Researcher: What is the target, and where does the binder sit on it?

Modeller: It is a Synechococcales protein containing a co-chaperone DjlA N-terminal domain, and the sequence may cover just that domain. The site is mostly helical, with hydrophobic side chains among charged ones. All the structures and binding effects we discuss come from prediction, not from laboratory measurement.

Researcher: The target sequence is: MDSLTAFAAVGFAAVSWDSHFTKAGTRAFRHALDYREPFCRMADGEMIALLDELLELRRSVGAHQMMLEAAKCLTKAQCMTAYAMASELMRSDGPFEPEERRFLDHLAVTLEISKFEAQRIDTVFEIFHASLTLSSTLEATPSVLV

The starting design, a 77-residue minibinder, is: MEREEYYEKIEILYYAGFISEKMREAAIELLKKAENMSPEEVKKKAEELAKEFGSGKEAETALRAFEIVYRYVKRRQ

The first mutant is E5D. In the binder's first helix, Glu5 forms a salt bridge with target Arg59 and lies near the like-charged Glu56. What does shortening it do?

Modeller: Predicted affinity is essentially unchanged. Asp5 keeps the salt bridge and adds a backbone hydrogen bond with Arg59, so either acid seems to serve. The starting design remains the running best.

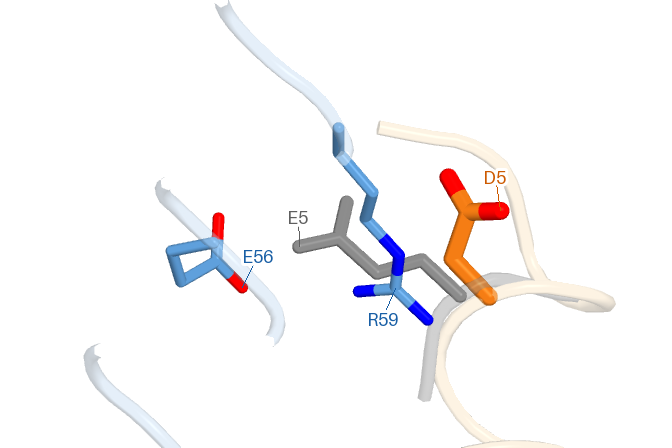
E5D beside target Glu56 and Arg59, with the old side chain gray, the new one orange and target residues blue. The close-ups each come from a single predicted structure, whose polar contacts are dashed; some don't hold up in repeat predictions, and the text doesn't count them.

Researcher: What about K9R/A16E/F18V? Binder Lys9 pairs with target Asp52 and Glu56 and touches Leu55. Ala16 has a backbone hydrogen bond with target Arg30. Phe18, in the loop after helix 1, rests against target Arg30, Asp44, Met47, Ile48 and Leu51.

Modeller: The modelled interaction gets much weaker, and the binder has no reliable placement. Arginine preserves the charge, so losing the aromatic ring or crowding position 16 seems the likelier cause, but the replacements cannot be separated.

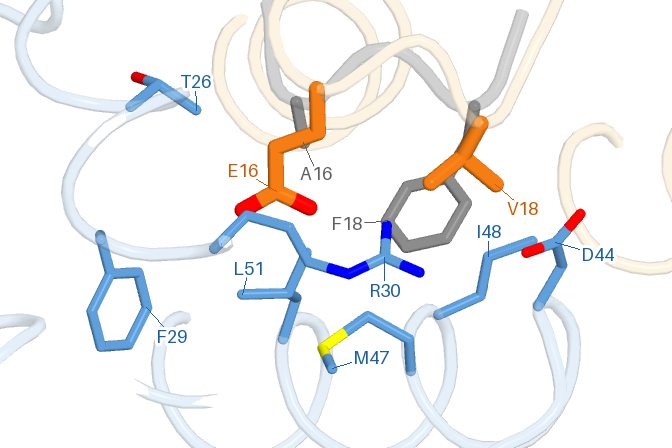
F18V and A16E with target Thr26, Phe29, Arg30, Asp44, Met47, Ile48 and Leu51.

Researcher: In binder helix 4, Arg71 makes a salt bridge with target Asp52. How does R71K fare?

Modeller: Predicted affinity stays about level. Lysine makes the same bridge, suggesting that nothing depends on arginine's particular shape. We keep Arg71.

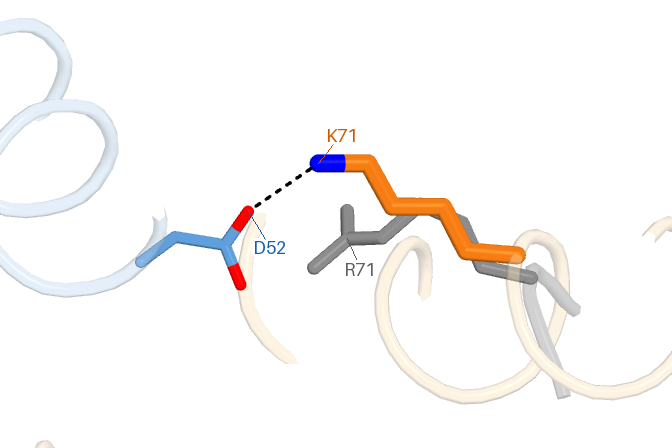
R71K with target Asp52.

Researcher: Take M1S/E8L/Y15M. Binder Met1 only grazes target Arg59. Glu8 pairs with that arginine and touches Phe21 and Leu55, while Tyr15 lies against target Phe21, Thr22, Lys23 and Thr26.

Modeller: That combination is expected to hurt. Neither Ser1 nor Leu8 holds a steady contact. Met15 keeps the tyrosine's neighbours and adds a backbone hydrogen bond with target Arg27. Losing the broad ring or the salt bridge could explain the decline, and none of these replacements is kept.

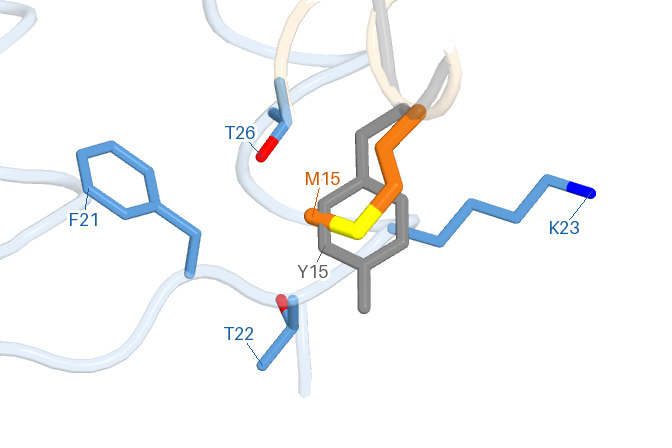
Y15M with target Phe21, Thr22, Lys23 and Thr26.

Researcher: And A16L, at the helix 1 alanine that bonds to target Arg30 through the backbone?

Modeller: Predicted affinity decreases sharply, with no dependable bound arrangement. The helix probably approaches the target too closely here to accommodate a branched leucine.

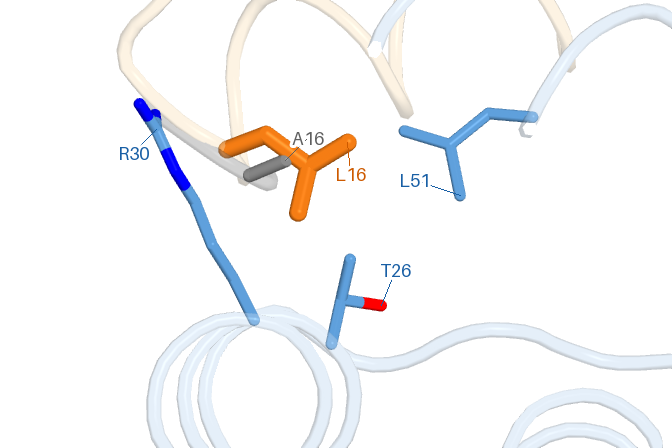
A16L with target Thr26, Arg30 and Leu51.

Researcher: Binder Arg64, in helix 4, touches only target Gly45. What happens with R64F?

Modeller: The modelled interaction gets stronger, and this mutant becomes the running best. Phe64 lies against target Asp44, Gly45 and Ile48. Glycine leaves the helix surface exposed, and a flat ring plausibly covers it and the nearby isoleucine better than a flexible, charged chain. Binder Gly17 also gains a backbone hydrogen bond with target Arg30, though that appears with E5D too, without benefit.

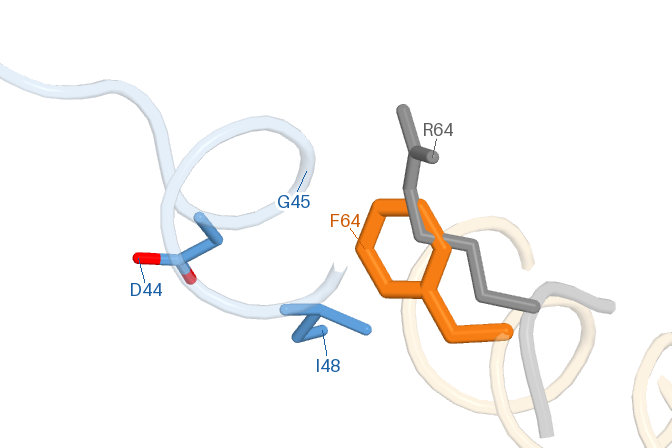
R64F with target Asp44, Gly45 and Ile48.

Researcher: With Phe64 in place, binder Ala16 both touches and hydrogen-bonds to target Arg30. What does A16I do?

Modeller: It is expected to reduce affinity greatly. Ile16 keeps the bond and reaches target Leu51, but binder Gly17 loses its bond with Arg30, and Phe18 loses touch with Arg30 and Met47. The added bulk appears to dislodge the neighbouring loop.

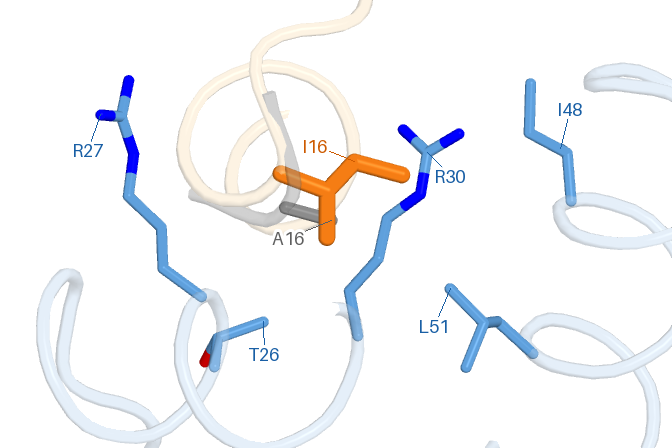
A16I with target Thr26, Arg27, Arg30, Ile48 and Leu51.

Researcher: Binder Leu13, in helix 1, sits against target Ile48. How about L13F?

Modeller: Predicted affinity is lower, so Leu13 stays. The ring touches both Ile48 and Leu51, and binder Ile12 also reaches Leu51, while Glu8 loses target Leu55. The helix may shift to fit the ring, but the contacts do not clearly explain the loss.

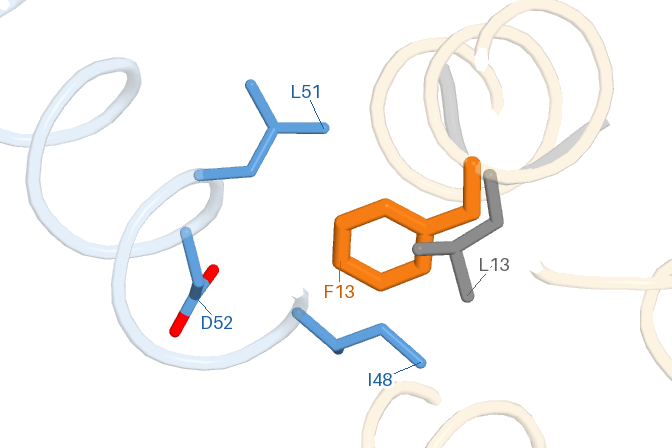
L13F with target Ile48, Leu51 and Asp52.

Researcher: Its neighbour Ile12 nestles against target Phe21 and Leu55. What is the effect of I12K?

Modeller: The modelled interaction gets far weaker, and no convincing complex forms. Lysine would bring a charge between hydrophobic side chains, where shedding its water is probably too costly.

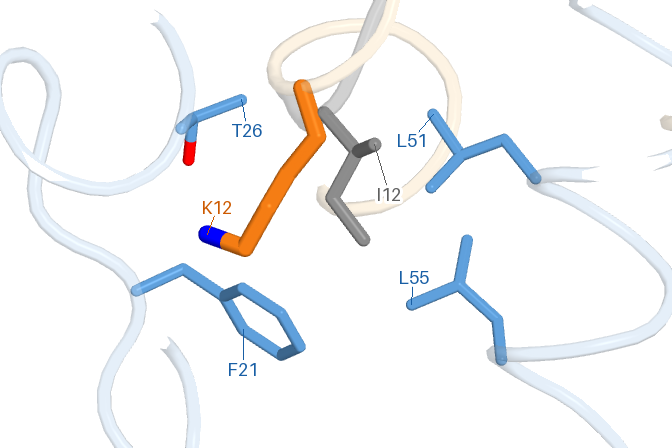
I12K with target Phe21, Thr26, Leu51 and Leu55.

Researcher: Consider K9I/G17E/F64M. Binder Lys9 bridges to target Asp52 and Glu56, Gly17 in the loop bonds to Arg30, and Phe64 covers Asp44, Gly45 and Ile48.

Modeller: Together they are expected to hurt badly, and the binder's position becomes uncertain. The mutant gives up the lysine's salt bridges, the ring, and a glycine whose backbone freedom may let the loop turn. Any of these could be responsible.

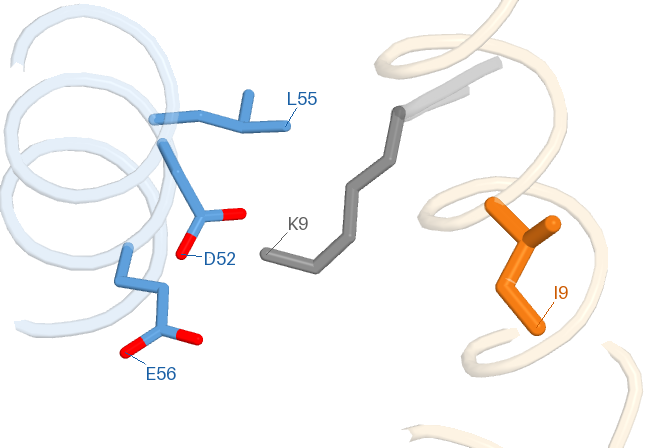
K9I, with the mutant laid onto the earlier design's pose, beside target Asp52, Leu55 and Glu56.

Researcher: What of F18E? The binder's ring there meets target Arg30, Asp44, Met47, Ile48 and Leu51.

Modeller: Predicted affinity is far lower, with no trustworthy binding mode. Glutamate could in principle pair with Arg30, but it would also face Asp44 and a largely hydrophobic pocket. That pocket seems to need a large nonpolar occupant.

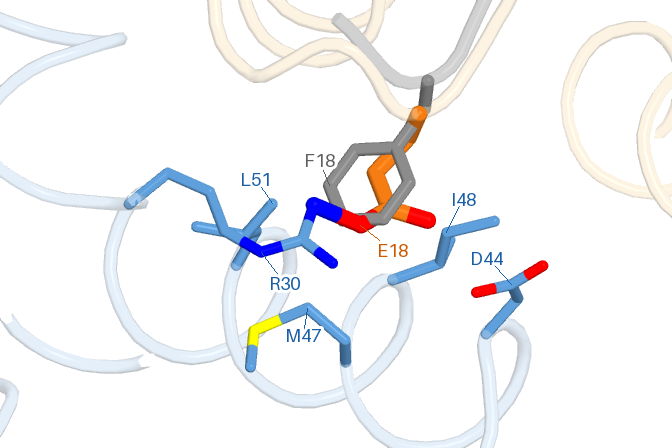
F18E with target Arg30, Asp44, Met47, Ile48 and Leu51.

Researcher: How does A16M do, replacing the binder alanine next to target Arg30?

Modeller: Predicted affinity decreases, though less than with leucine or isoleucine. Met16 keeps the backbone bond and reaches target Thr26, Phe29 and Leu51. However, binder Gly17 loses its bond with Arg30, and Glu8 its bridge with Arg59. An unbranched chain may thread into the tight space more easily while still disturbing the fit.

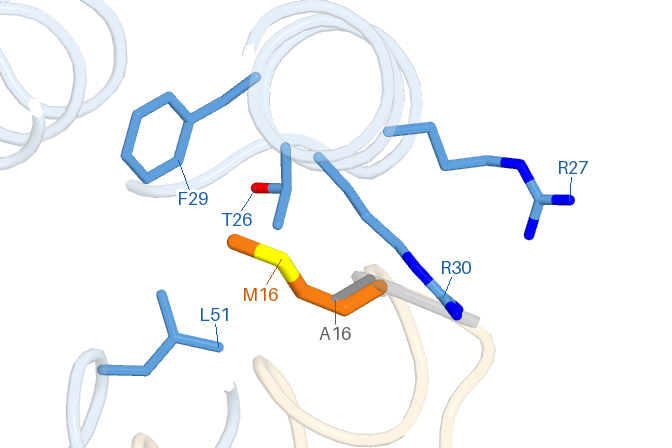
A16M with target Thr26, Arg27, Phe29, Arg30 and Leu51.

Researcher: And A16Q, at that same contact with target Arg30?

Modeller: Here the modelled interaction gets much weaker, leaving no well-defined complex. Glutamine is close to methionine in size, but would put a polar amide into cramped, partly hydrophobic surroundings. It probably pays for both bulk and polarity, and Ala16 stays.

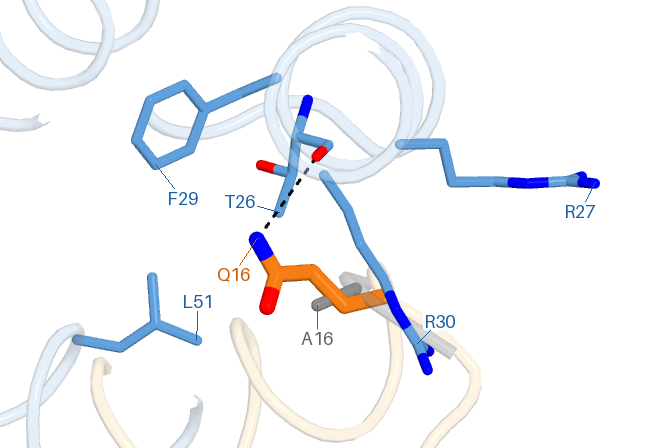
A16Q with target Thr26, Arg27, Phe29, Arg30 and Leu51.

Researcher: Take E5I/F18R/R71F. Binder Glu5 lies against target Arg59 near Glu56, Phe18 occupies the pocket by Met47, Ile48 and Leu51, and Arg71 pairs with Asp52.

Modeller: This set is expected to reduce affinity severely, and the binder finds no settled position. Arg18 is the natural suspect, since it brings charge into that pocket, close to target Arg30. With the other replacements present, that remains an inference.

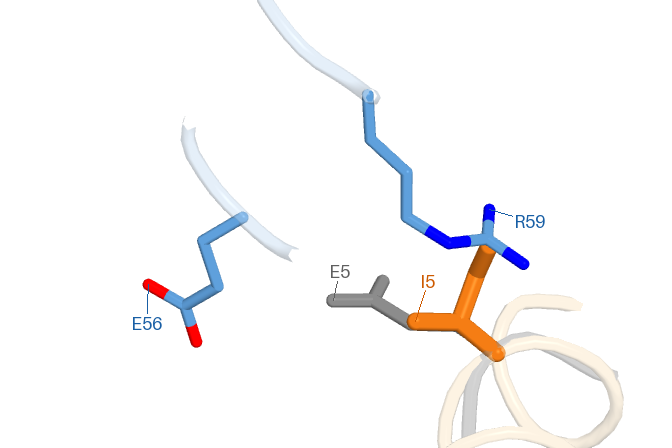
E5I, with the mutant laid onto the earlier design's pose, beside target Glu56 and Arg59.

Researcher: What about E8L/E35P/R71Q? Binder Glu8 touches target Phe21 and Leu55 and bridges to Arg59. Glu35, in a loop, has no steady target contact, and Arg71 pairs with Asp52.

Modeller: Predicted affinity increases, and all three replacements enter the running best. Leu8 touches Leu55, while Pro35 and Gln71 make no lasting contact. The salt bridges from positions 8 and 71 disappear, as does the one between binder Lys9 and Asp52, so the contacts hardly explain the gain. Leucine may suit its hydrophobic neighbour, or proline may stiffen the loop. E8L is also part of the unfavorable M1S/E8L/Y15M, so it cannot take the credit alone.

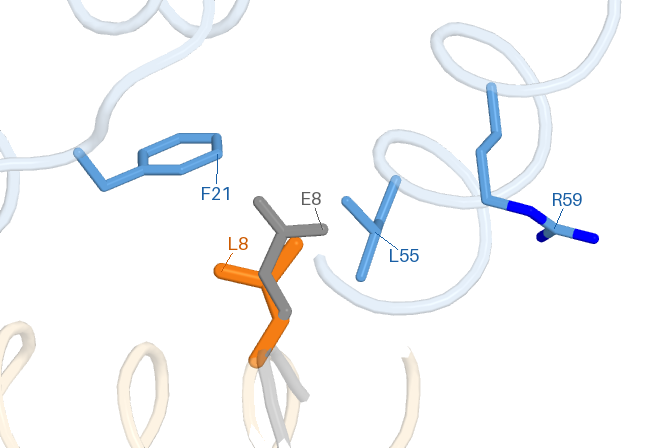
E8L with target Phe21, Leu55 and Arg59.

Researcher: On that background, binder Glu5 rests against target Arg59 and forms a salt bridge with it. What does E5W do?

Modeller: It is expected to enhance affinity, making this mutant the running best. Trp5 spreads across target Leu55, Glu56 and Arg59 and hydrogen-bonds to Glu56. Binder Lys9 also regains its bridge with Asp52. The indole offers a broad surface and a hydrogen-bond donor, which apparently outweigh the lost charge pair.

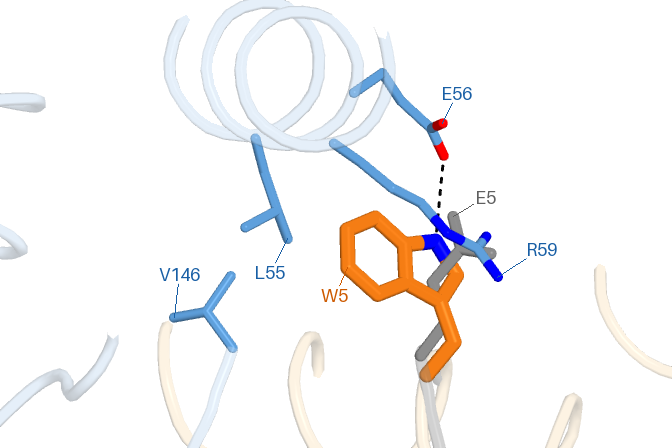
E5W with target Leu55, Glu56, Arg59 and Val146.

Researcher: Consider Y15I/A16F/F18L. Binder Tyr15 now touches target Phe21, Thr22, Lys23, Thr26, Ser143 and Val144, with a backbone hydrogen bond to Arg27. Ala16 sits against Arg30, and Phe18 fills its pocket.

Modeller: Predicted affinity is much lower. Ile15 retains only Lys23. Phe16 reaches target Phe21, Thr26, Phe29 and Leu51, and Leu18 keeps most of the pocket but loses Asp44. Binder Tyr14 also loses target Lys23, and Gly17 its bond with Arg30. Shrinking the aromatic anchors while enlarging the alanine probably spoils the fit, though the individual effects are unresolved.

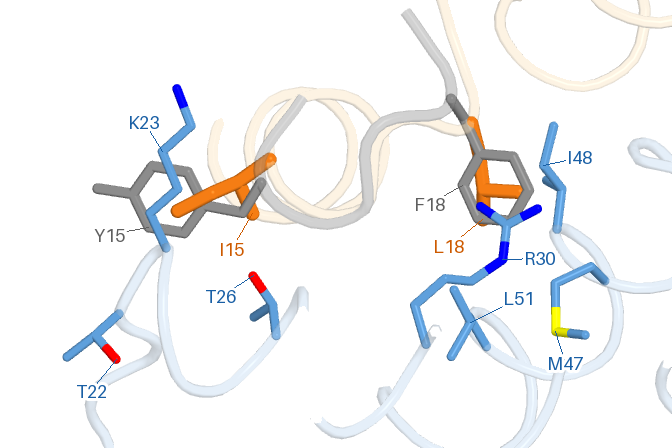
Y15I and F18L with target Thr22, Lys23, Thr26, Arg30, Met47, Ile48 and Leu51.

Researcher: Which design is best overall?

Modeller: The one carrying E5W/E8L/E35P/R64F/R71Q. Its interface is predicted with confidence, and its predicted affinity is far higher than the starting design's. Its sequence is: MEREWYYLKIEILYYAGFISEKMREAAIELLKKAPNMSPEEVKKKAEELAKEFGSGKEAETALFAFEIVYQYVKRRQ

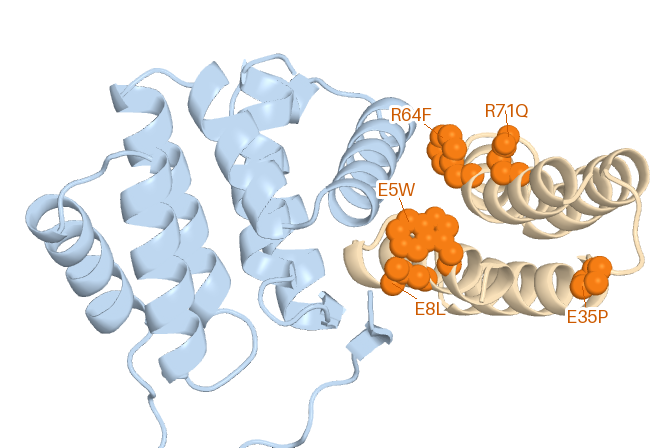
The final complex, with the target pale blue, the binder pale orange and side chains that differ from the start as orange spheres.

Researcher: So what does this target want from a binder?

Modeller: The predictions favor a hydrophobic face on helix 1 and the loop after it. Ile12 meets target Phe21 and Leu55, Leu13 meets Ile48, and Phe18 fills the pocket by Met47, Ile48 and Leu51. Aromatic rings at the edges are expected to help: Trp5 over target Leu55, Glu56 and Arg59, and Phe64 over Gly45 and Ile48. Binder Ala16 should stay small, leaving it and Gly17 free to make backbone bonds with target Arg30.

Binder Tyr15, Lys9 and Gly17 look worth keeping, although they change only in combinations. Leu8 fits against target Leu55, Val144 and Val146, with its own contribution uncertain, and the salt bridges from binder positions 5, 8 and 71 appear dispensable. The predictions argue against charge at positions 12 and 18, phenylalanine at 13, and added bulk at 16, even when that bulk makes new contacts.